The binder covers a mostly helical surface of the DUF1048 domain-containing protein, taking in its amino-terminal helix, a central helix and the loop that follows, and a helix near its carboxyl end. Aromatic and aliphatic side chains lie among charged ones across this face. The binder is an 88-residue minibinder with four helices.

Target sequence: MSIHDIIEGKKQWRAHMARVKSLPPDYQIVYKEMQRYLFKVGPTGLTDGPLLPGIVDFFEEGAAEGKGVLELIGEDVAAFCDDLIKDSRTYADVYQESLGGKPGTAEK

Starting binder sequence: SEEALIDFFVEEDDLAYLLQEWRQAIARAYERGQISEAQFRRFARAWNRISGAFMRALAELPPESREGSNRRVVRAAIRLIADVLRAR

Predicted complex (target, then binder):
Amino acid sequence: MSIHDIIEGKKQWRAHMARVKSLPPDYQIVYKEMQRYLFKVGPTGLTDGPLLPGIVDFFEEGAAEGKGVLELIGEDVAAFCDDLIKDSRTYADVYQESLGGKPGTAEK
Amino acid sequence: SEEALIDFFVEEDDLAYLLQEWRQAIARAYERGQISEAQFRRFARAWNRISGAFMRALAELPPESREGSNRRVVRAAIRLIADVLRAR
């Protein structure tokens, strides 16, 4: 990974965020809540993997069907996100493994 | 230049992207054996402090008051990136 790679990746990230801004306003609000939550939980590969684009794909489809965002995902945004990433490895798992523990073992 | 990179990443969506990409880079360097477990943990803790400052500013300051904090976060992240690259 170089500085050039980070700069080029920002262009792709900006394109992704432009898709988000094209969603209906209620979808945009929920997407930003989901992104903030997912950044905090920290599944690996979040910014260069399929998860965030897939959420936008799903939202675009729901919006095209005339659904409200909460009709599409339910009222508990965190629960929806937890289900999406239930089998995902997180950066907390990587840190725990560096201590010699198994993935998912709580650090004391 | 450092100031040009700060200007390039200070917008909050770009800063969020930078922090996540660098978190990934630190983890990948460790997984590939390019840095030690101790270096990884030191870098990960530094990342947590930098990311925490960003998240606290988001939670506690109105948007118009965040630019100074965001610039400090980007500067710290750039320096962390440089440290990781030298350790590899």

All structures and effects described here come from computation, with none measured by experiment. Each round makes its swaps in the binder and is compared with the best design so far, initially the starting sequence.

## Round 1

Swapping W to Y at position 22, A to L at position 27 and E to L at position 37 is predicted to be damaging. Binder L27 extends its packing from target Y91 to T44 and V94, and binder L37 settles against target S98. However, position 22 leaves target M1, and binder R41 loses a hydrogen bond to target S98. No single swap can be blamed, and none is kept.

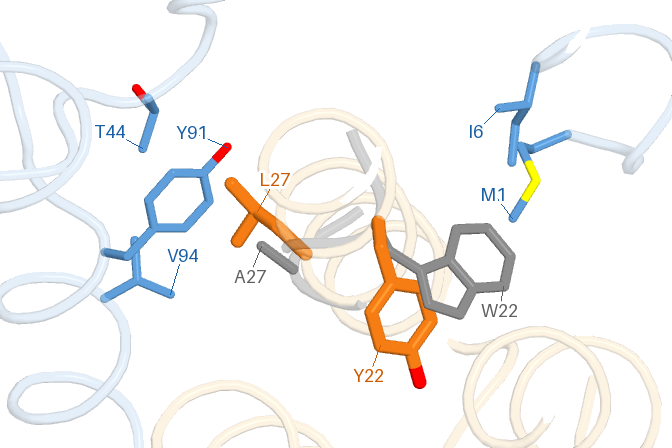
A to L at position 27 and W to Y at position 22, with old side chains gray, new ones orange, and target residues including M1, T44, Y91 and V94 blue. Here and below, any dashes link polar atoms that lie close in one sampled model; the text goes by what most predictions agree on, which may be fewer bonds.

## Round 2

With F to L at position 9, E to D at position 37 and F to R at position 40, the design is predicted to bind far worse. No reliable complex emerges. Binder F9 normally rests on target I6, and binder F40 on target V94, Y95 and S98, so lost nonpolar packing is a plausible cause.

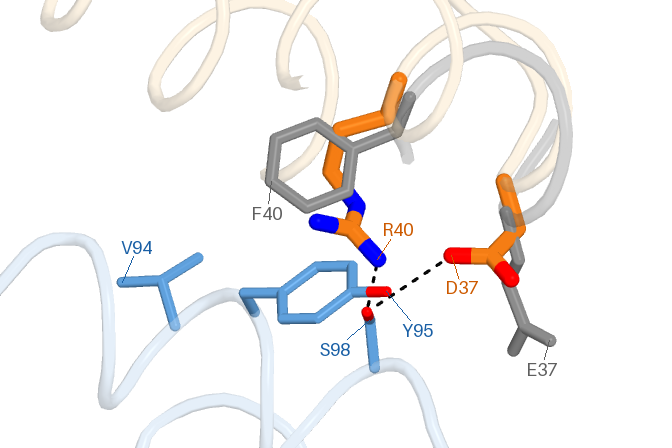
F to R at position 40 and E to D at position 37, beside target V94, Y95 and S98.

## Round 3

Alone, F to R at position 40 is predicted to be severely damaging. The binder again has no dependable placement, so this swap could account for round 2. A charged side chain probably suits the largely nonpolar patch at target V94 and Y95 poorly.

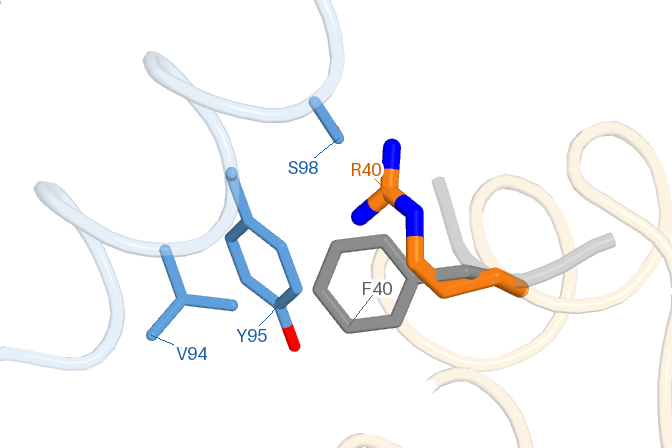
F to R at position 40, facing target V94, Y95 and S98.

## Round 4

The variant with R to E at position 23 is predicted to bind much worse. The arginine lies against target Y91, whereas glutamate leaves the binding arrangement uncertain. An aromatic face may favor the long, positive side chain over a shorter, negative one.

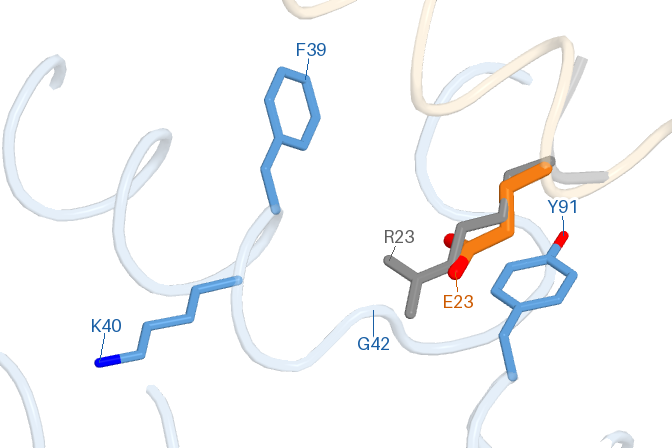
R to E at position 23, near target F39, K40 and Y91.

## Round 5

Together, F to Y at position 8, E to P at position 21 and A to M at position 27 are predicted to be very damaging. The original residues meet target I7 and K10, T47, and Y91, respectively, but the variant cannot be placed reliably. Proline may disrupt the binder's second helix, though its effect is not isolated.

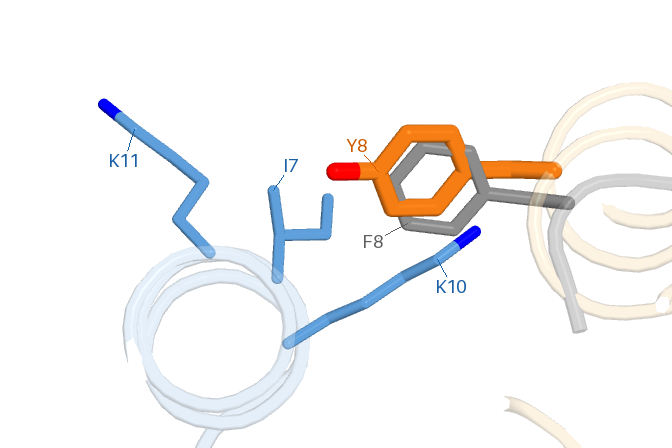
F to Y at position 8, beside target I7, K10 and K11.

## Round 6

Swapping F to H at position 40, A to E at position 46 and R to L at position 66 gives worse predicted binding. Only position 40 steadily touches the target. Histidine there gains a hydrogen bond to target S98 but leaves Y95, which also loses its hydrogen bond from binder R45. The smaller, more polar ring may cover this patch less well, although the other swaps could contribute.

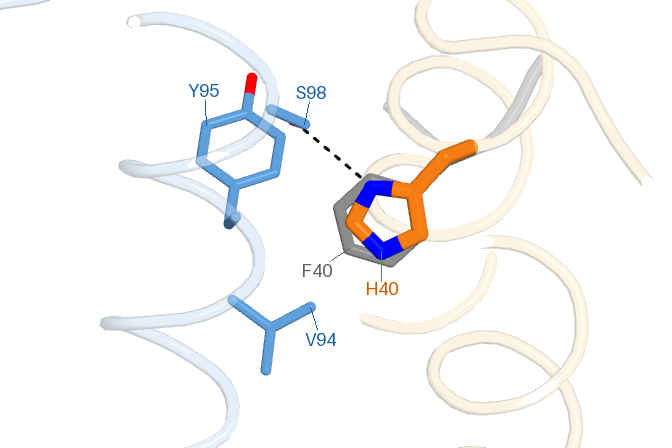
F to H at position 40, with target V94, Y95 and S98.

## Round 7

R to Y at position 23 is predicted to be highly damaging. No trustworthy arrangement replaces the one with arginine against target Y91. Since tyrosine is neutral, charge reversal cannot be the whole explanation at this position; arginine's shape or positive charge probably matters.

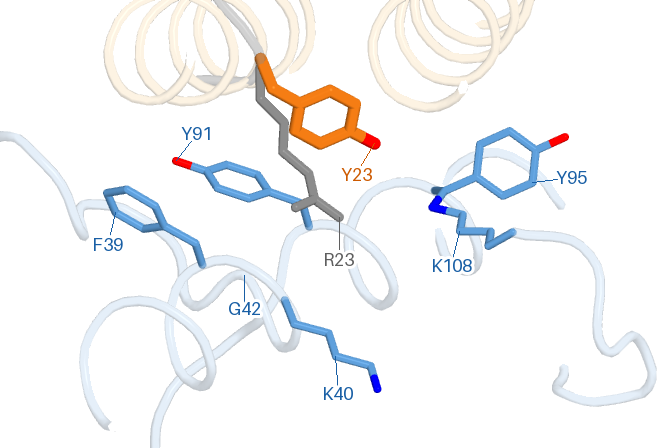
R to Y at position 23, near target F39, Y91 and Y95.

## Round 8

With R to V at position 41, the binder is predicted to bind far worse. Arginine lies along target Y95 and L99 and hydrogen-bonds to the backbone and side chain of S98. Valine keeps only the Y95 contact, presumably because it lacks both reach and side-chain donors. The starting sequence remains the best design so far.

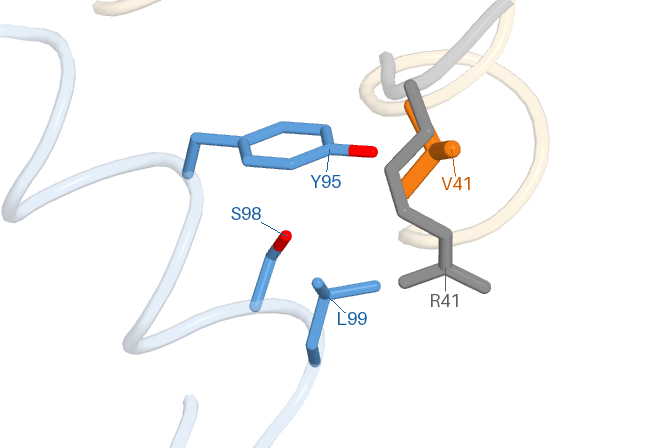
R to V at position 41, beside target Y95, S98 and L99.

## Round 9

W to T at position 22 is predicted to be advantageous. Threonine gives up the contact with target M1, yet binder L5 and F9 now meet target I7, and binder Y17 meets target I6. Removing the bulky ring may let the target's first helix sit closer. This variant becomes the best design so far.

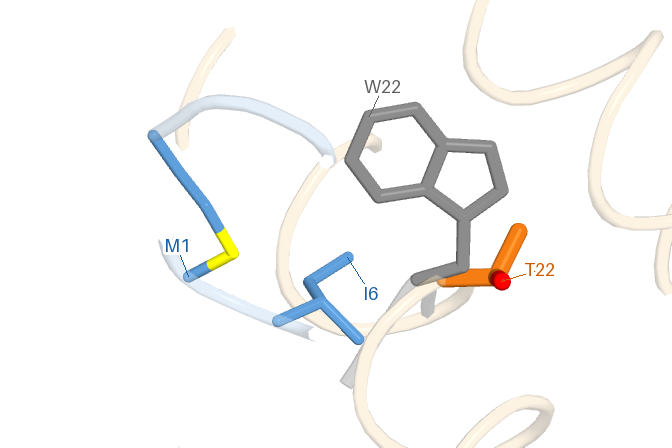
W to T at position 22, near target M1 and I6.

## Round 10

Combining Y to T at position 17, R to L at position 23 and E to S at position 37 is predicted to be severely damaging. Binder Y17 spans target I6, G9, K10, W13 and T47 and hydrogen-bonds to the backbone of I6 and K10, while threonine reaches only W13. That loss probably matters, but so may the missing arginine, even though binder L23 still touches target Y91.

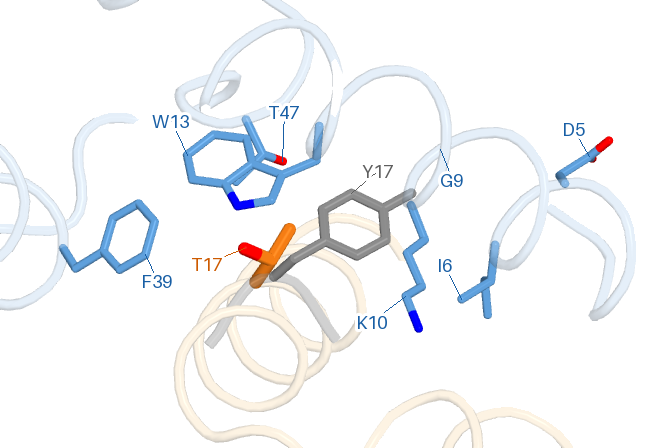
Y to T at position 17, among target I6, G9, K10, W13 and T47.

## Round 11

A design carrying E to G at position 21, E to A at position 37 and F to H at position 40 is predicted to bind worse. Glycine forfeits packing with target I6 and a hydrogen bond to T47, and may loosen the binder's helix. Histidine retains target V94 and Y95 here but loses S98, which the alanine still touches. These effects cannot be separated.

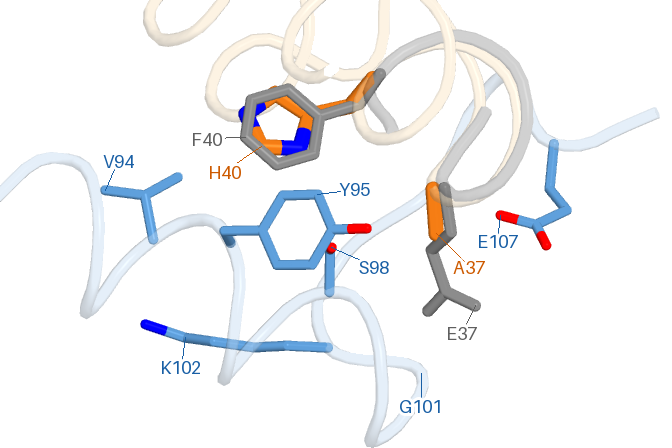
F to H at position 40 and E to A at position 37, near target V94, Y95, S98 and G101.

## Round 12

Y to L at position 30 is predicted to be tolerated, leaving binding about the same. Tyrosine covers target V94 and S98, whereas leucine only grazes V94, suggesting that the ring contributes little. The swap is not carried forward.

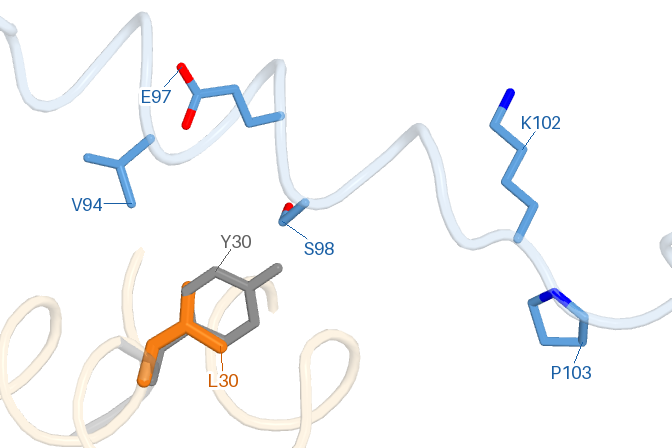
Y to L at position 30, beside target V94, E97 and S98.

## Round 13

Predicted binding is essentially unchanged by A to T at position 25, R to K at position 28 and L to V at position 85. Lysine preserves the salt bridge to target D48, and the other positions have at most glancing contacts before and after. These swaps are not kept.

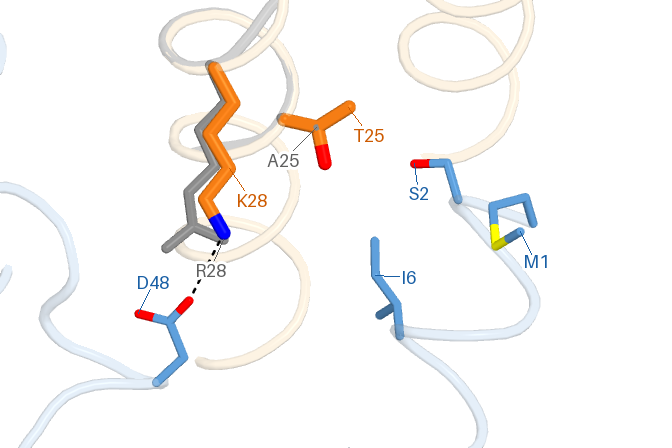
R to K at position 28 and A to T at position 25, with target M1, I6 and D48.

## Round 14

Swapping D to Y at position 14 is predicted to be very damaging. Aspartate forms salt bridges with target K10 and R14. Tyrosine instead lies against target G9, K10 and W13 and hydrogen-bonds to the backbone, while binder L5 and F9 lose target I7. The ring's contacts apparently cannot make up for the lost charge pairing and disturbed packing.

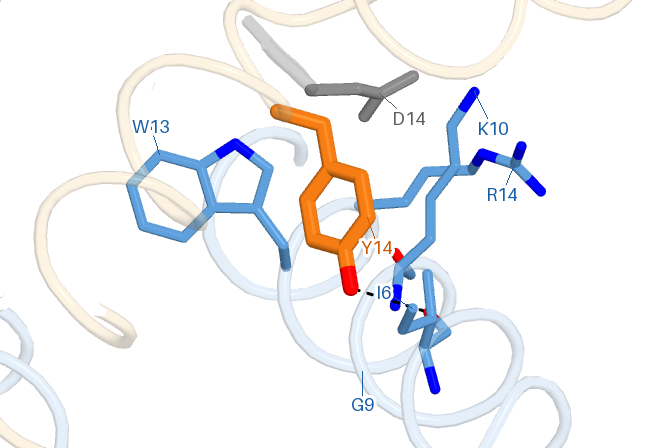
D to Y at position 14, near target K10, W13 and R14.

## Round 15

With L to F at position 18, the design is predicted to bind worse. Either residue only brushes target I6, so direct contacts do not explain the result. Elsewhere, binder A25 gains target M1 and binder R45 loses its hydrogen bond to target Y95, perhaps reflecting shifted helices.

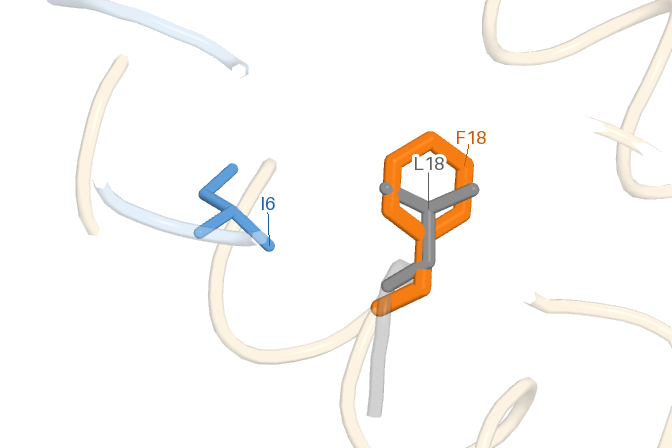
L to F at position 18, beside target I6.

## Round 16

The set of F to L at position 9, A to H at position 16 and Y to I at position 17 is predicted to be damaging. Position 16 keeps target F39, but leucine retains only target I6, and isoleucine only W13 and T47, without tyrosine's hydrogen bonds. Thinner coverage of the target's first helix is a likely shared cause.

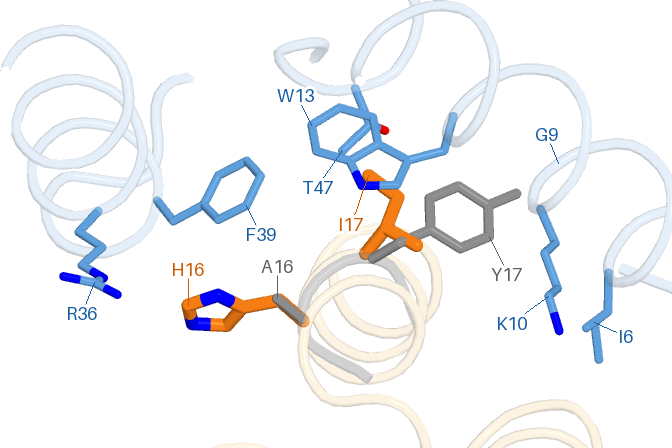
Y to I at position 17 and A to H at position 16, among target K10, W13, F39 and T47.

## Round 17

R to V at position 41, now alongside binder T22, is predicted to be damaging. Valine again holds target Y95 while losing S98 and L99. New contacts from binder I81 and L85 near the target's amino terminus apparently do not compensate. The round 9 variant remains the best design so far.

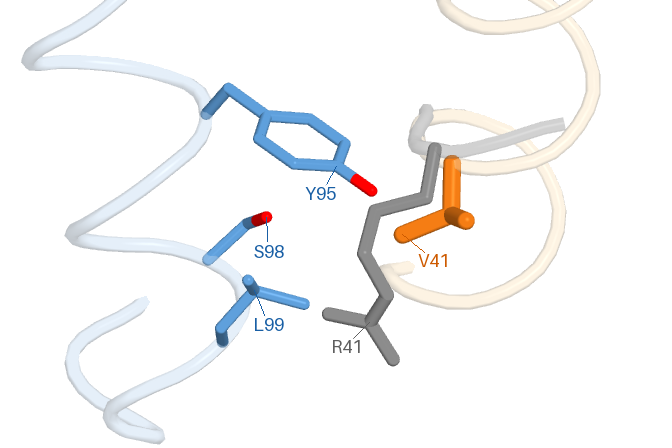
R to V at position 41, facing target Y95, S98 and L99.

## Round 18

With A to L at position 25, E to A at position 37 and L to E at position 85, the design is predicted to bind better. The longer leucine rests on target M1 and S2, and glutamate turns a glancing contact into a hydrogen bond with the backbone of target I3. Alanine keeps target S98 but loses G101. A closer hold on the target's amino terminus may explain the gain, though no swap is isolated. All three are carried forward.

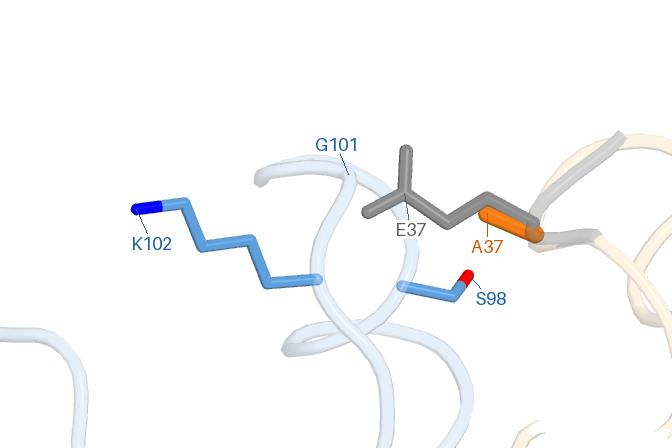
E to A at position 37, near target S98, G101 and K102.

## Round 19

A to E at position 46 is predicted to be tolerated, with no clear change. Neither residue steadily contacts the target, and binder L25 loses target S2 at no evident cost. The swap is not kept.

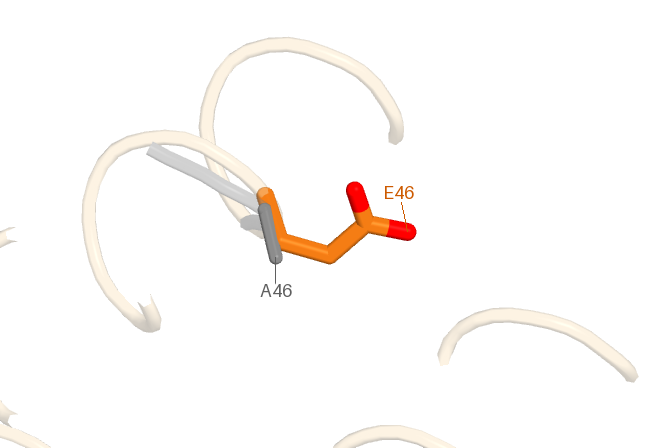
A to E at position 46, with no target residue close enough to be drawn.

## The resulting design

The best design overall comes from round 18 and is predicted to bind far better than the start, with a confidently modelled interface. It carries W to T at position 22, A to L at position 25, E to A at position 37 and L to E at position 85.

Final binder sequence: SEEALIDFFVEEDDLAYLLQETRQLIARAYERGQISAAQFRRFARAWNRISGAFMRALAELPPESREGSNRRVVRAAIRLIADVERAR

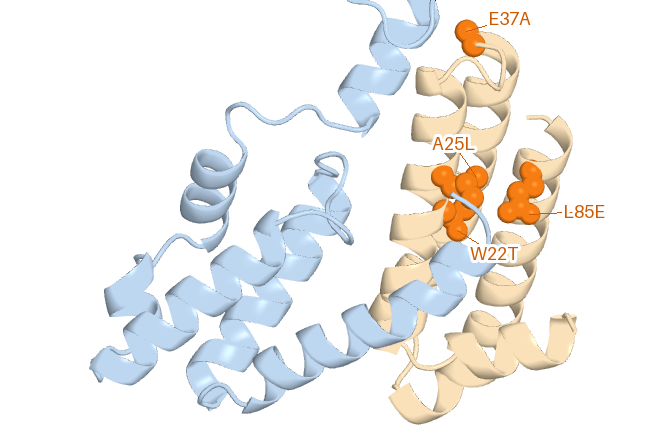
The whole final complex, with the target pale blue, the binder pale orange and side chains that differ from the start as orange spheres.

## What the target wants

Along the target's first helix, the predictions favor an acidic residue at binder position 14 to pair with target K10 and R14. Grouped swaps also suggest keeping the aromatic rings of binder F9 and Y17. Against the target helix spanning Y91 to L99, the favored binder residues are arginine at 23, a nonpolar ring at 40, and a long, hydrogen-bonding arginine at 41.

Near the target's amino terminus, the predictions prefer a small threonine to tryptophan at binder position 22, and support L25 and E85 in combination with A37. Binder positions 30 and 46 accept the swaps tried, and lysine appears adequate at 28. The predictions argue against charge or added polarity at binder position 40, glutamate or tyrosine at 23, a short side chain at 41, and aromatic bulk at 14 or 18. On less direct evidence, they also disfavor helix-weakening proline or glycine at 21.